# Tuning a minibinder against Chlamydiota thioredoxin

The surface around the active site of Chlamydiota thioredoxin poses a mixed chemical problem. A tryptophan and several aliphatic side chains lie among acidic residues and loops with exposed backbone groups. A binder has to cover the greasy parts while compensating the polar ones for the water they lose.

Target sequence: MSEFIKEILEDDFDKETRQGTMLIDFFADWCGPCRQLTPILEEVAKEVKEVNFIKINIDAAQTVAARLEITSIPTLVLLKDGKEVDRVVGLIEADDLKTFLAKA

Starting binder, 91 residues: SRERRLRELLKRWMERRGIPFGFNRVSDEILYRMFKALAEGSPLATIIPHPSDPDKVIIIFYLDPNEVHFLTITRDQAEEAIELVRRFLRQ

Here is the predicted structure of the unmutated complex.
């Protein structure tokens, strides 16, 4: 299914996000709007190839979620070479997501 | 006000318990509304077991249709906070 979105684990977070342009989807299985966001992310990932789309489950990544101050989901964090450029909280439409990604 | 006092009470309780994701990140207003909703049995908040840690629960607060707020704490902490709020509301 998610050939365009790579799920990572907490132990791999720093290594996976150290370089490049990364969009990180913080989610949980019990989160309805998180499920609605997935097809939107897949659509945009097909068009925006210079951004690496990854996701991480907050229930299995409590230390990373705390460090990044994730208190609601979905939250999309945009990193450039390991540094946060900006973030968006909540469900977002494809056109707005593309505009958001252009910030990096 | 009575609402401000409850928010202060919950903030001190969080500080005392060392809640893992940092109490400063969850606004005092969201914490107050979350625990008030649980104490009153409102459908805007629910509590579920943590999927992998049997000692933890996840409090889920549905303020907005596009996002959910959450707090992961121990079951004992959740029970204590809910009772604290219930006792306060009875005054």
């Amino acid at each position: 299914m998610s050939e365009f979105i790579k799920e990572i684990l907490e132990d791999d977070f720093d290594k996976e996000t150290r370089q490049g342009t990364m969009l990180i989807d913080f989610f949980a299985d019990w989160c309805g709007p998180c499920r609605q966001l997935t097809p939107i992310l897949e659509e945009v990932a097909k068009e925006v190839k210079e951004v690496n789309f990854i996701k991480i489950n907050i229930d299995a990544a409590q230390t990373v979620a705390a460090r990044l101050e994730i208190t609601s989901i979905p939250t999309l964090v945009l990193l450039k070479d390991g540094k946060e450029v900006d973030r968006v909280v909540g469900l977002i439409e494809a056109d707005d997501l593309k505009t958001f990604l252009a910030k990096a | 006000s009575r609402e401000r006092r409850l928010r202060e009470l919950l903030k001190r309780w969080m500080e005392r318990r060392g809640i893992p994701f940092g109490f400063n990140r969850v606004s005092d207003e969201i914490l107050y509304r979350m625990f008030k909703a649980l104490a009153e049995g409102s459908p805007l908040a629910t509590i579920i077991p943590h999927p992998s840690d049997p000692d933890k629960v996840i409090i889920i607060f549905y303020l907005d249709p596009n996002e959910v707020h959450f707090l992961t704490i121990t079951r004992d902490q959740a029970e204590e906070a809910i009772e604290l709020v219930r006792r306060f509301l009875r005054q």

All structures and outcomes here are computed predictions, not lab measurements. Each variant is built on the best design so far, the incumbent, and compared with it. Target residues are marked as such, and all others belong to the binder.

## P20G+P51N+I60M

In terms of predicted binding, P20G+P51N+I60M makes the binder inferior to the starting design. Loop residue Pro51 rests against target Asp59, whereas Asn51 finds no lasting partner, and neighbouring His50 also stops packing there. Met60 on strand 2 still meets target Trp30, and position 20 has no stable contact either way. Losing proline's rigidity may loosen the loop around position 51, though the swaps cannot be separated.

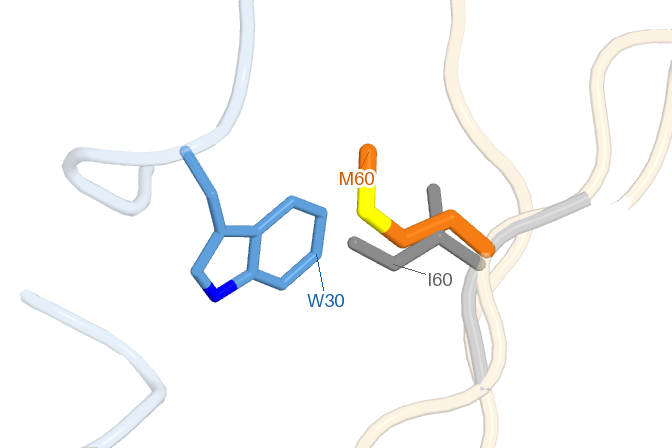
I60M beside target Trp30, with the old side chain gray, the new one orange and the target blue. Here and below, any dashes link polar atoms that lie close in one sampled model; the discussion ignores those that don't recur across predictions.

## I58V+R87E

In the I58V+R87E variant, predicted recognition of the target is essentially intact. Valine is a carbon shorter than isoleucine but still reaches target Trp30 from strand 2. The charge reversal on helix 3 involves no persistent target contact. With nothing gained, the starting design remains the incumbent.

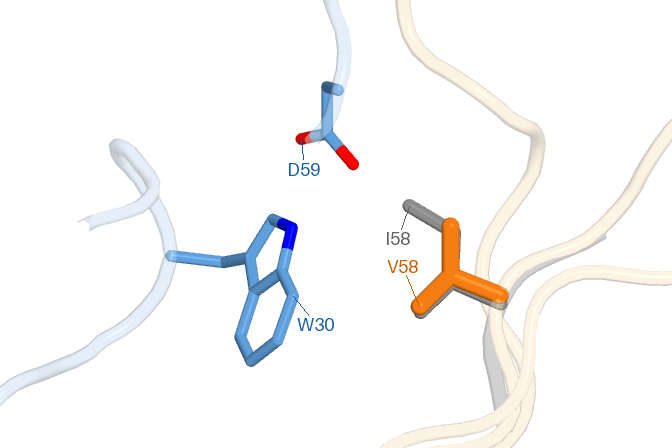
I58V with target Trp30 and Asp59.

## N24S+A81L

The N24S+A81L variant shows improved predicted binding. Neither loop position 24 nor position 81 on helix 3 engages the target, before or after. Elsewhere, Arg25 picks up target Val89, and Val68 trades packing against target Cys31 and Ile73 for target Pro33. The contacts do not really explain the gain, which may be indirect. Both swaps carry forward.

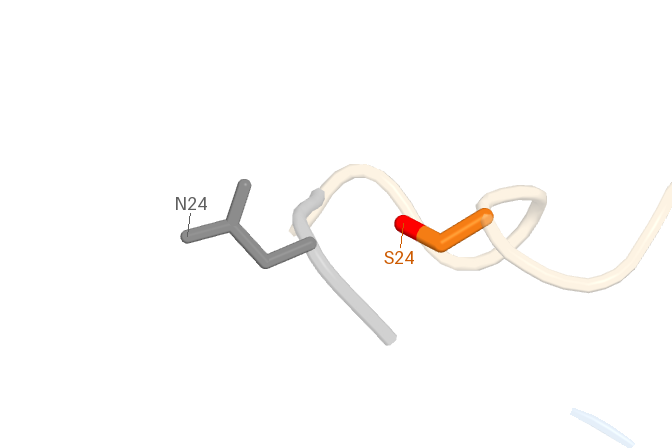
N24S, with the old binder laid onto the new pose and no target residue near enough to draw.

## R25Q+H50F+F70A

R25Q+H50F+F70A is a large predicted loss for binding. Phe70 on strand 3 nestles among target Trp30, Ile58, Ile70, Thr71, Ser72 and Ile73, and its backbone hydrogen-bonds to that of target Thr71. Alanine keeps only target Trp30, probably leaving a hydrophobic hollow unfilled. Phe50 also cannot make histidine's hydrogen bonds to target Asp59 and Gln62, and Gln25 lets go of target Val89, so the blame may be shared.

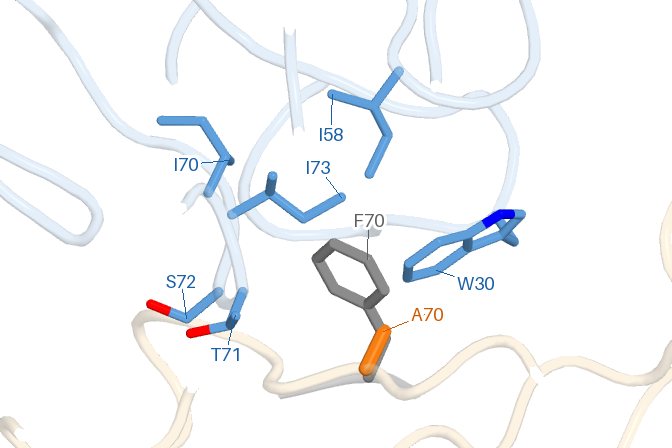
F70A among target Trp30, Ile58, Ile70, Thr71, Ser72 and Ile73.

## P65K+H69Q+F70E

Grafting P65K+H69Q+F70E onto the incumbent greatly loosens its modelled grip. Beforehand, loop residue Pro65 grazes target Pro33, His69 on strand 3 lies against target Ser72, and Phe70 fills the hollow. The variant cannot be placed reliably, so its contacts are unknown. The cost of burying a carboxylate among nonpolar side chains is a plausible cause.

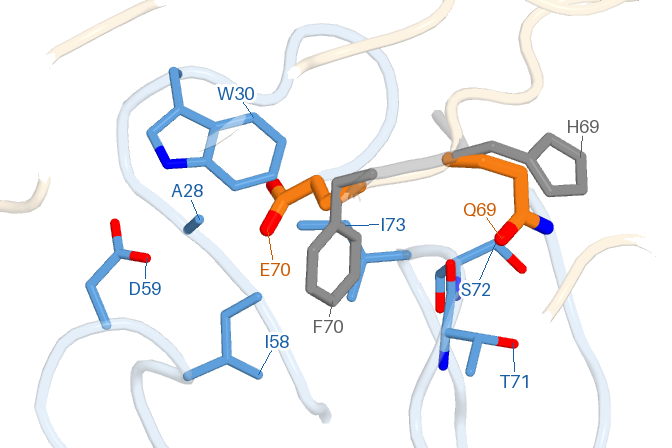
F70E+H69Q laid onto the earlier design's pose, near target Trp30, Ile58, Thr71 and Ser72.

## H50F+F70H

Relative to the incumbent, H50F+F70H is predicted to disfavor complex formation. His70 retains the backbone bond to target Thr71 and much of the packing, but loses target Ile70 and Ile73. A smaller, more polar ring seems only a partial substitute for phenylalanine. Phe50 touches target Asp59 and Gln62 without hydrogen bonding, and Lys56 loses its bond to target Gln62.

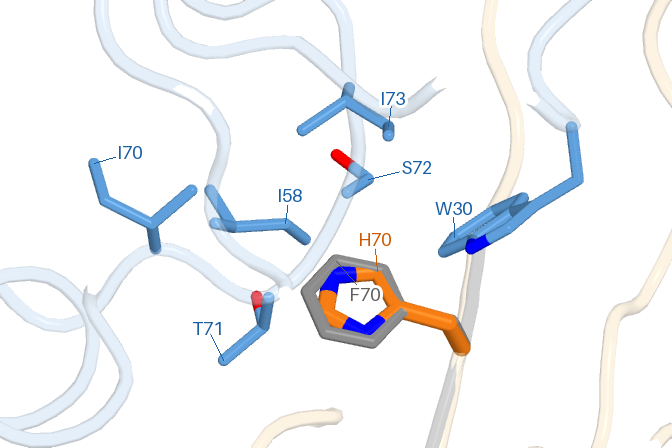
F70H with target Trp30, Ile58 and Ile70 through Ile73.

## I48V+P51F+K56T

For binding the target, I48V+P51F+K56T is expected to be inferior to the incumbent. Shortening Ile48 on strand 1 removes its contact with target Trp30, and binder Ile58 loses that ring too. Phe51 only brushes target Asp59, while Thr56, much shorter than lysine, drops the hydrogen bond to target Gln62. Both the hydrophobic cover and the polar rim appear to suffer.

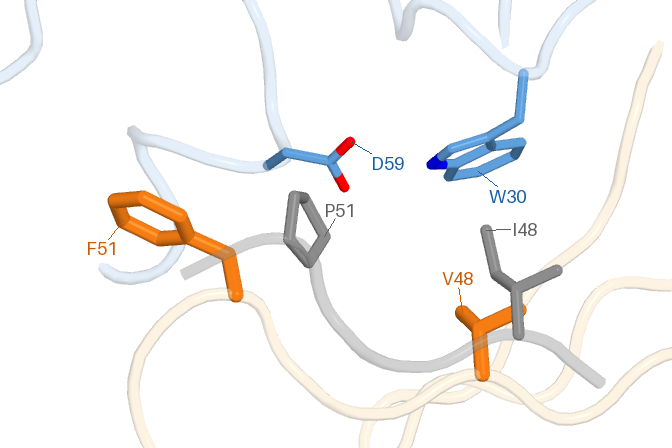
P51F+I48V with target Trp30 and Asp59.

## E67Y+F70D

In the E67Y+F70D variant, modelled recognition is far poorer. Asp70 holds on to target Trp30 alone and loses the backbone pairing with target Thr71. A short, charged side chain is presumably a poor match for this greasy hollow. In the preceding loop, Tyr67 lies against target Val89 and Gly90 but gives up glutamate's hydrogen bond to target Ser72.

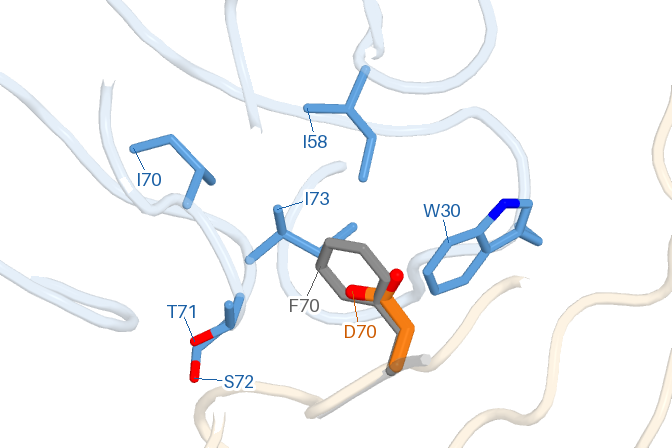
F70D with target Trp30, Ile58 and Ile70 through Ile73.

## P51Y+Y62V

The P51Y+Y62V variant shows sharply reduced predicted binding. Tyr51 keeps target Asp59 and even adds target Ala60, so touching more residues is no guarantee of improvement. Loop residue Tyr62 hydrogen-bonds to the backbone of target Trp30, which valine's side chain cannot do. Arg25 and Glu67 also leave target Val89. The missing tyrosine, the missing proline or both could be responsible.

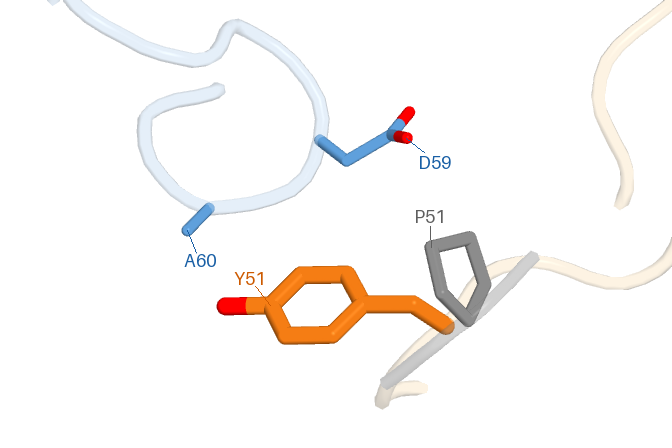
P51Y beside target Asp59 and Ala60.

## I58L+F70V

I58L+F70V is a large loss for computed binding. Leu58 still meets target Trp30. Val70 preserves the backbone bond and touches target Trp30 and Thr71, but no longer reaches target Ile58, Ile70, Ser72 or Ile73. This suggests that position 70 needs size and shape as well as hydrophobicity.

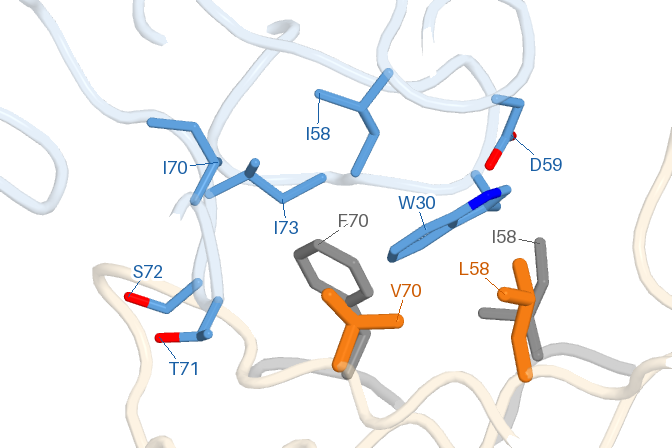
F70V+I58L with target Trp30, Ile58, Asp59 and Ile70 through Ile73.

## H50E+Y62R+E67D

Adding H50E+Y62R+E67D to the incumbent is predicted to weaken its grip severely. Arg62 loses tyrosine's bond to the backbone of target Trp30, and the shorter Asp67 keeps target Val89 but misses target Ser72. Glu50 still bonds to target Gln62 but leaves target Asp59, perhaps because the two acids repel each other.

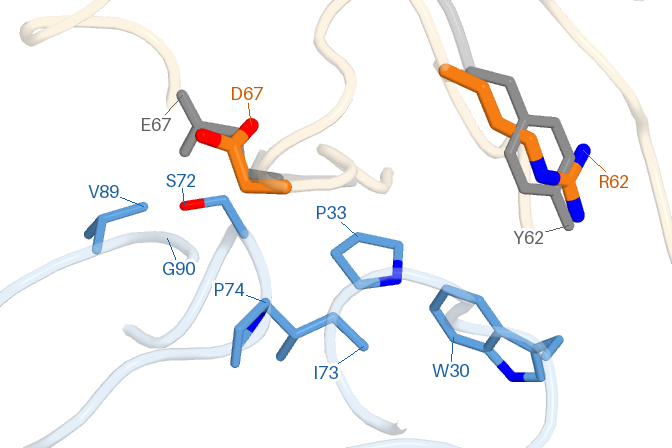
E67D+Y62R near target Trp30, Pro33, Ser72 and Val89.

## M14L+S52H

Relative to the incumbent, M14L+S52H seems to favor complex formation in the prediction. Where loop residue Ser52 only skims target Asp59, the larger histidine lies against target Asp59 and Ala60. Position 14 on helix 1 has no stable target contact in either form. Elsewhere, Pro20 meets target Ala66, Phe21 packs against target Thr71, and Arg25 exchanges target Val89 for a salt bridge with target Glu69. The gain could come from the new ring or from internal repacking, and both swaps carry forward.

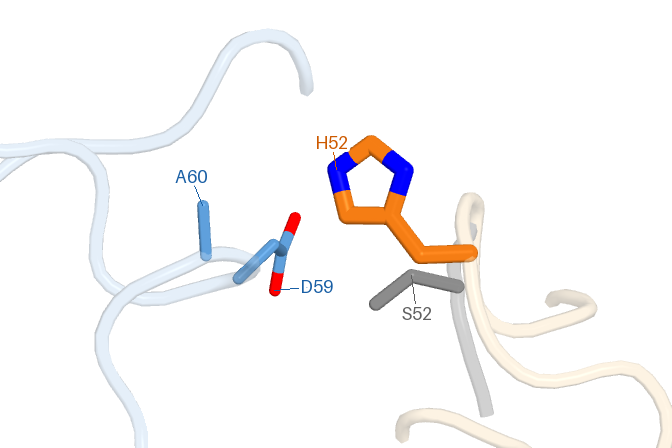
S52H beside target Asp59 and Ala60.

## H50N+E67A

In terms of computed binding, H50N+E67A falls below the new incumbent. Ala67 cannot hydrogen-bond to target Ser72 and only grazes the surface around target Val89. Asn50 bonds to the backbone of target Asp59, while Asp53 takes over the bond to target Gln62. The recently gained contacts of Pro20, Phe21 and Arg25 disappear. Since the loop around position 50 finds replacement bonds, truncating Glu67 looks the likelier cause.

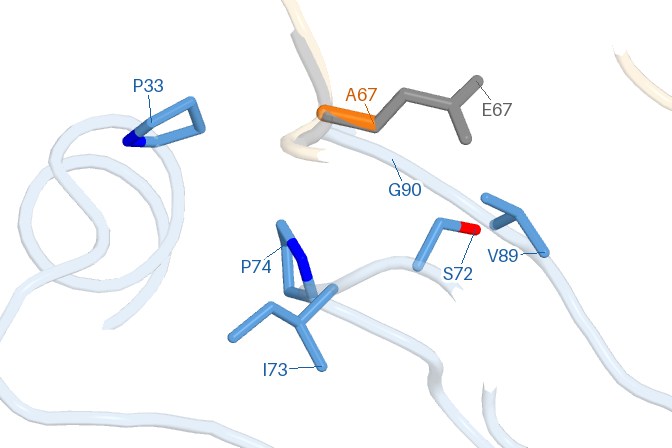
E67A near target Pro33, Ser72, Val89 and Gly90.

## R25T+E67A

With R25T+E67A, predicted recognition of the target is poorer. Ala67 again forfeits the bond to target Ser72. Thr25 loses the salt bridge to target Glu69, and the Pro20 and Phe21 contacts go too. Removing Arg25 also ends a close approach to the like-charged target Arg87, but any relief is apparently too small to compensate.

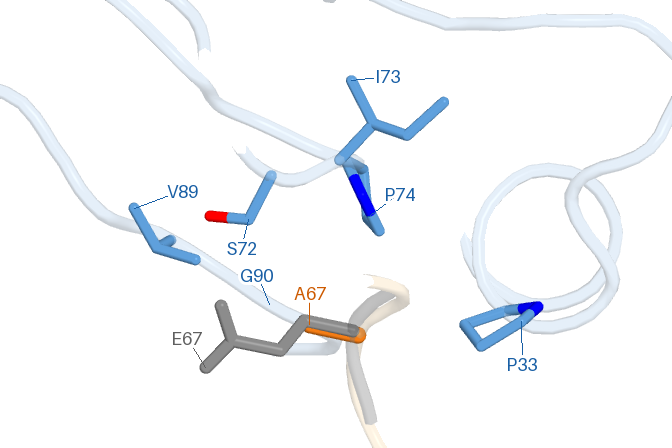
E67A with target Pro33, Ser72, Ile73, Pro74, Val89 and Gly90.

## G22L+H69L+F70L

The G22L+H69L+F70L variant shows greatly reduced binding in the prediction. In the incumbent, loop residue Gly22 skims target Glu69 and Thr71, while His69 and Phe70 lie along the target loop containing Ser72. No dependable arrangement emerges for the variant. Leucine may crowd the space at position 22 or fail to mimic the flat ring at 70, but there are no new contacts to check this against.

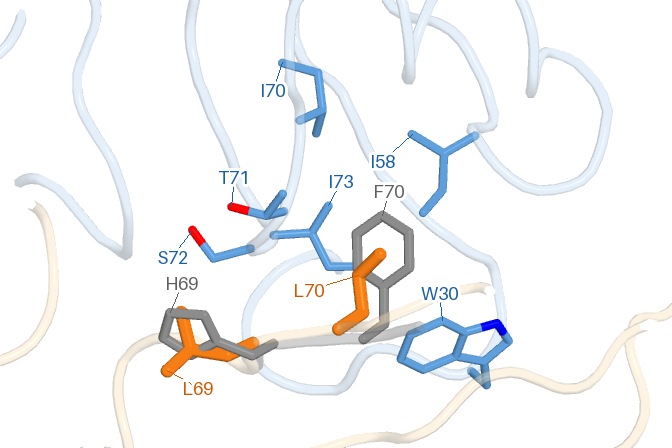
F70L+H69L with target Trp30, Ile58 and Ile70 through Ile73.

## R25E+E67D+V68I

R25E+E67D+V68I is a predicted loss for binding. This time Asp67 keeps both target Ser72 and Val89. Next along the loop, Ile68 preserves the backbone bond to target Ile73 and contact with target Trp30, while its other packing shifts from target Cys31 and Ile73 to target Pro33. Glu25 bonds to target Ser72 but cannot form a salt bridge with target Glu69. That loss, along with the Pro20 and Phe21 contacts, may account for the result.

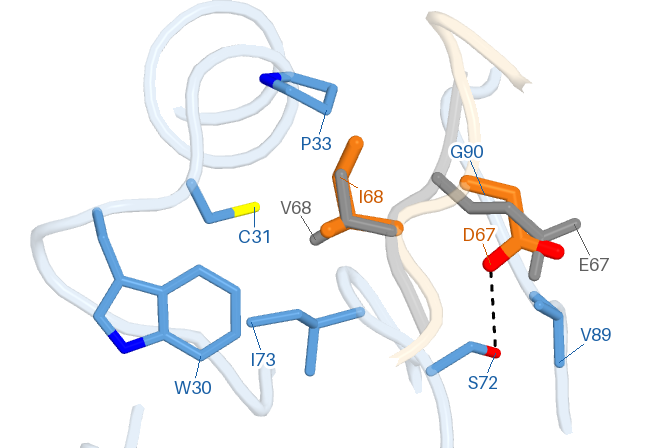
V68I+E67D near target Trp30, Cys31, Pro33, Ser72, Ile73 and Val89.

## H52S+I58V

Grafting H52S+I58V onto the incumbent leaves its modelled grip about the same. Val58 again maintains contact with target Trp30. Ser52 gives up histidine's packing against target Asp59 and Ala60 at little apparent cost, which cautions against crediting His52 alone for the earlier gain. The incumbent stays, with His52 and Ile58.

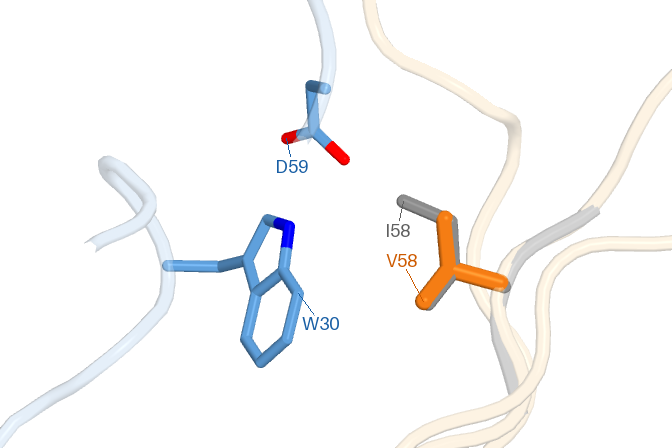
I58V beside target Trp30 and Asp59.

## F21Y+H50N+I58V

Compared with the incumbent, F21Y+H50N+I58V is expected to favor complex formation. Loop residue Tyr21 lies against target Thr71 as phenylalanine does, and Val58 keeps target Trp30. Asn50 trades histidine's bond to target Gln62 for one to the backbone of target Asp59. Target Gln62 then gains a hydrogen bond from Asp53 and packing from Thr72, although Val68 loses some packing elsewhere.

A small amide may suit this polar rim, but H50N also appears in a losing variant with E67A, so no single swap earns the credit. All three carry forward.

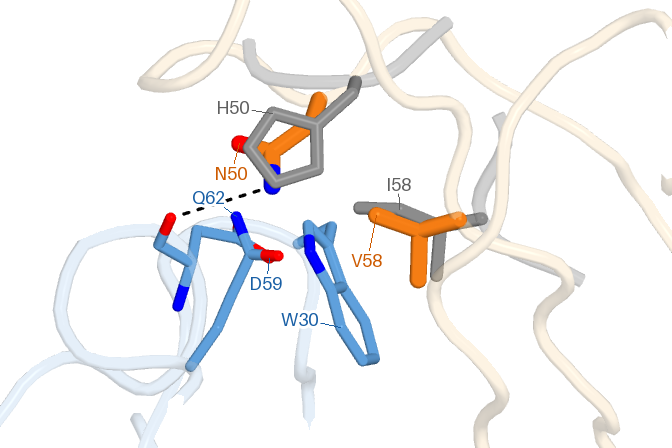
H50N+I58V with target Trp30, Asp59 and Gln62.

## D53F+Y62L+T72P

In terms of predicted binding, D53F+Y62L+T72P makes the binder far inferior to the incumbent. Phe53 loses the bond to target Gln62 and merely brushes target Asp59, and Leu62 lacks tyrosine's light contact with target Trp30. Pro72 still touches target Gln62, but proline has no backbone NH and may distort strand 3. Tyr21 and Val26 both leave target Thr71, with Tyr21 moving to target Gln62 and Ala66, which suggests a wider rearrangement.

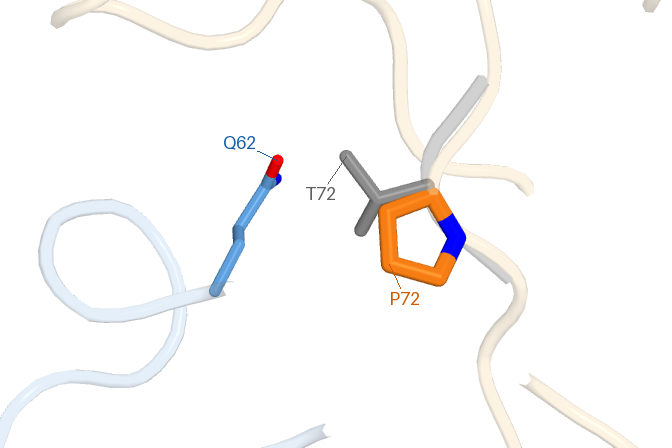
T72P beside target Gln62.

## The resulting design

The best design is the F21Y+H50N+I58V variant, which carries M14L+F21Y+N24S+H50N+S52H+I58V+A81L in all. It is predicted to bind far better than the start, with a confidently modelled interface.

Final sequence: SRERRLRELLKRWLERRGIPYGFSRVSDEILYRMFKALAEGSPLATIIPNPHDPDKVVIIFYLDPNEVHFLTITRDQAEELIELVRRFLRQ

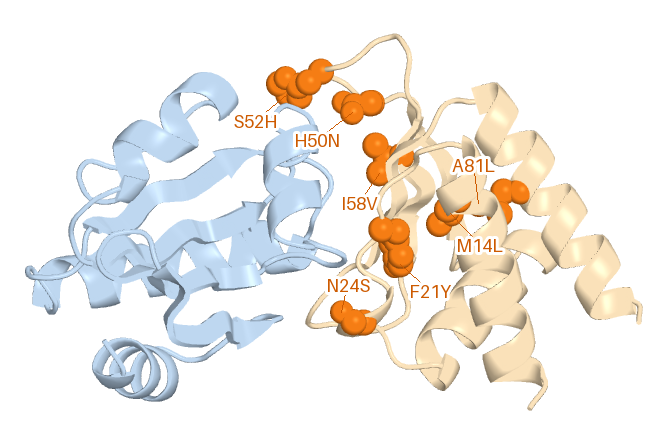
The final complex, with the target pale blue, the binder pale orange and side chains that differ from the start as orange spheres.

## What this target wants

The predictions favor a hydrophobic centre held in register by backbone hydrogen bonds. Phe70 fills the hollow beside target Trp30 and pairs with target Thr71, while Val68 pairs with target Ile73 and Asn66 with target Leu91. Branched aliphatic side chains at 48, 58 and 60 cover target Trp30, with either isoleucine or valine acceptable at 58.

Around that centre, they favor polar partners. Asn50 or His50, Asp53 and Lys56 serve the rim at target Asp59 and Gln62, Glu67 bonds to target Ser72, and Arg25 pairs with target Glu69. Pro51, Tyr62 and an aromatic ring at 21 also look worth keeping.

Above all, the predictions argue against small, aliphatic or acidic residues at 70, and even the histidine variant there falls short. Variants that replace Tyr62, Pro51, Glu67 or Arg25 also consistently lose predicted binding. Because every swap comes with others, these recurring patterns are a safer guide than any single variant.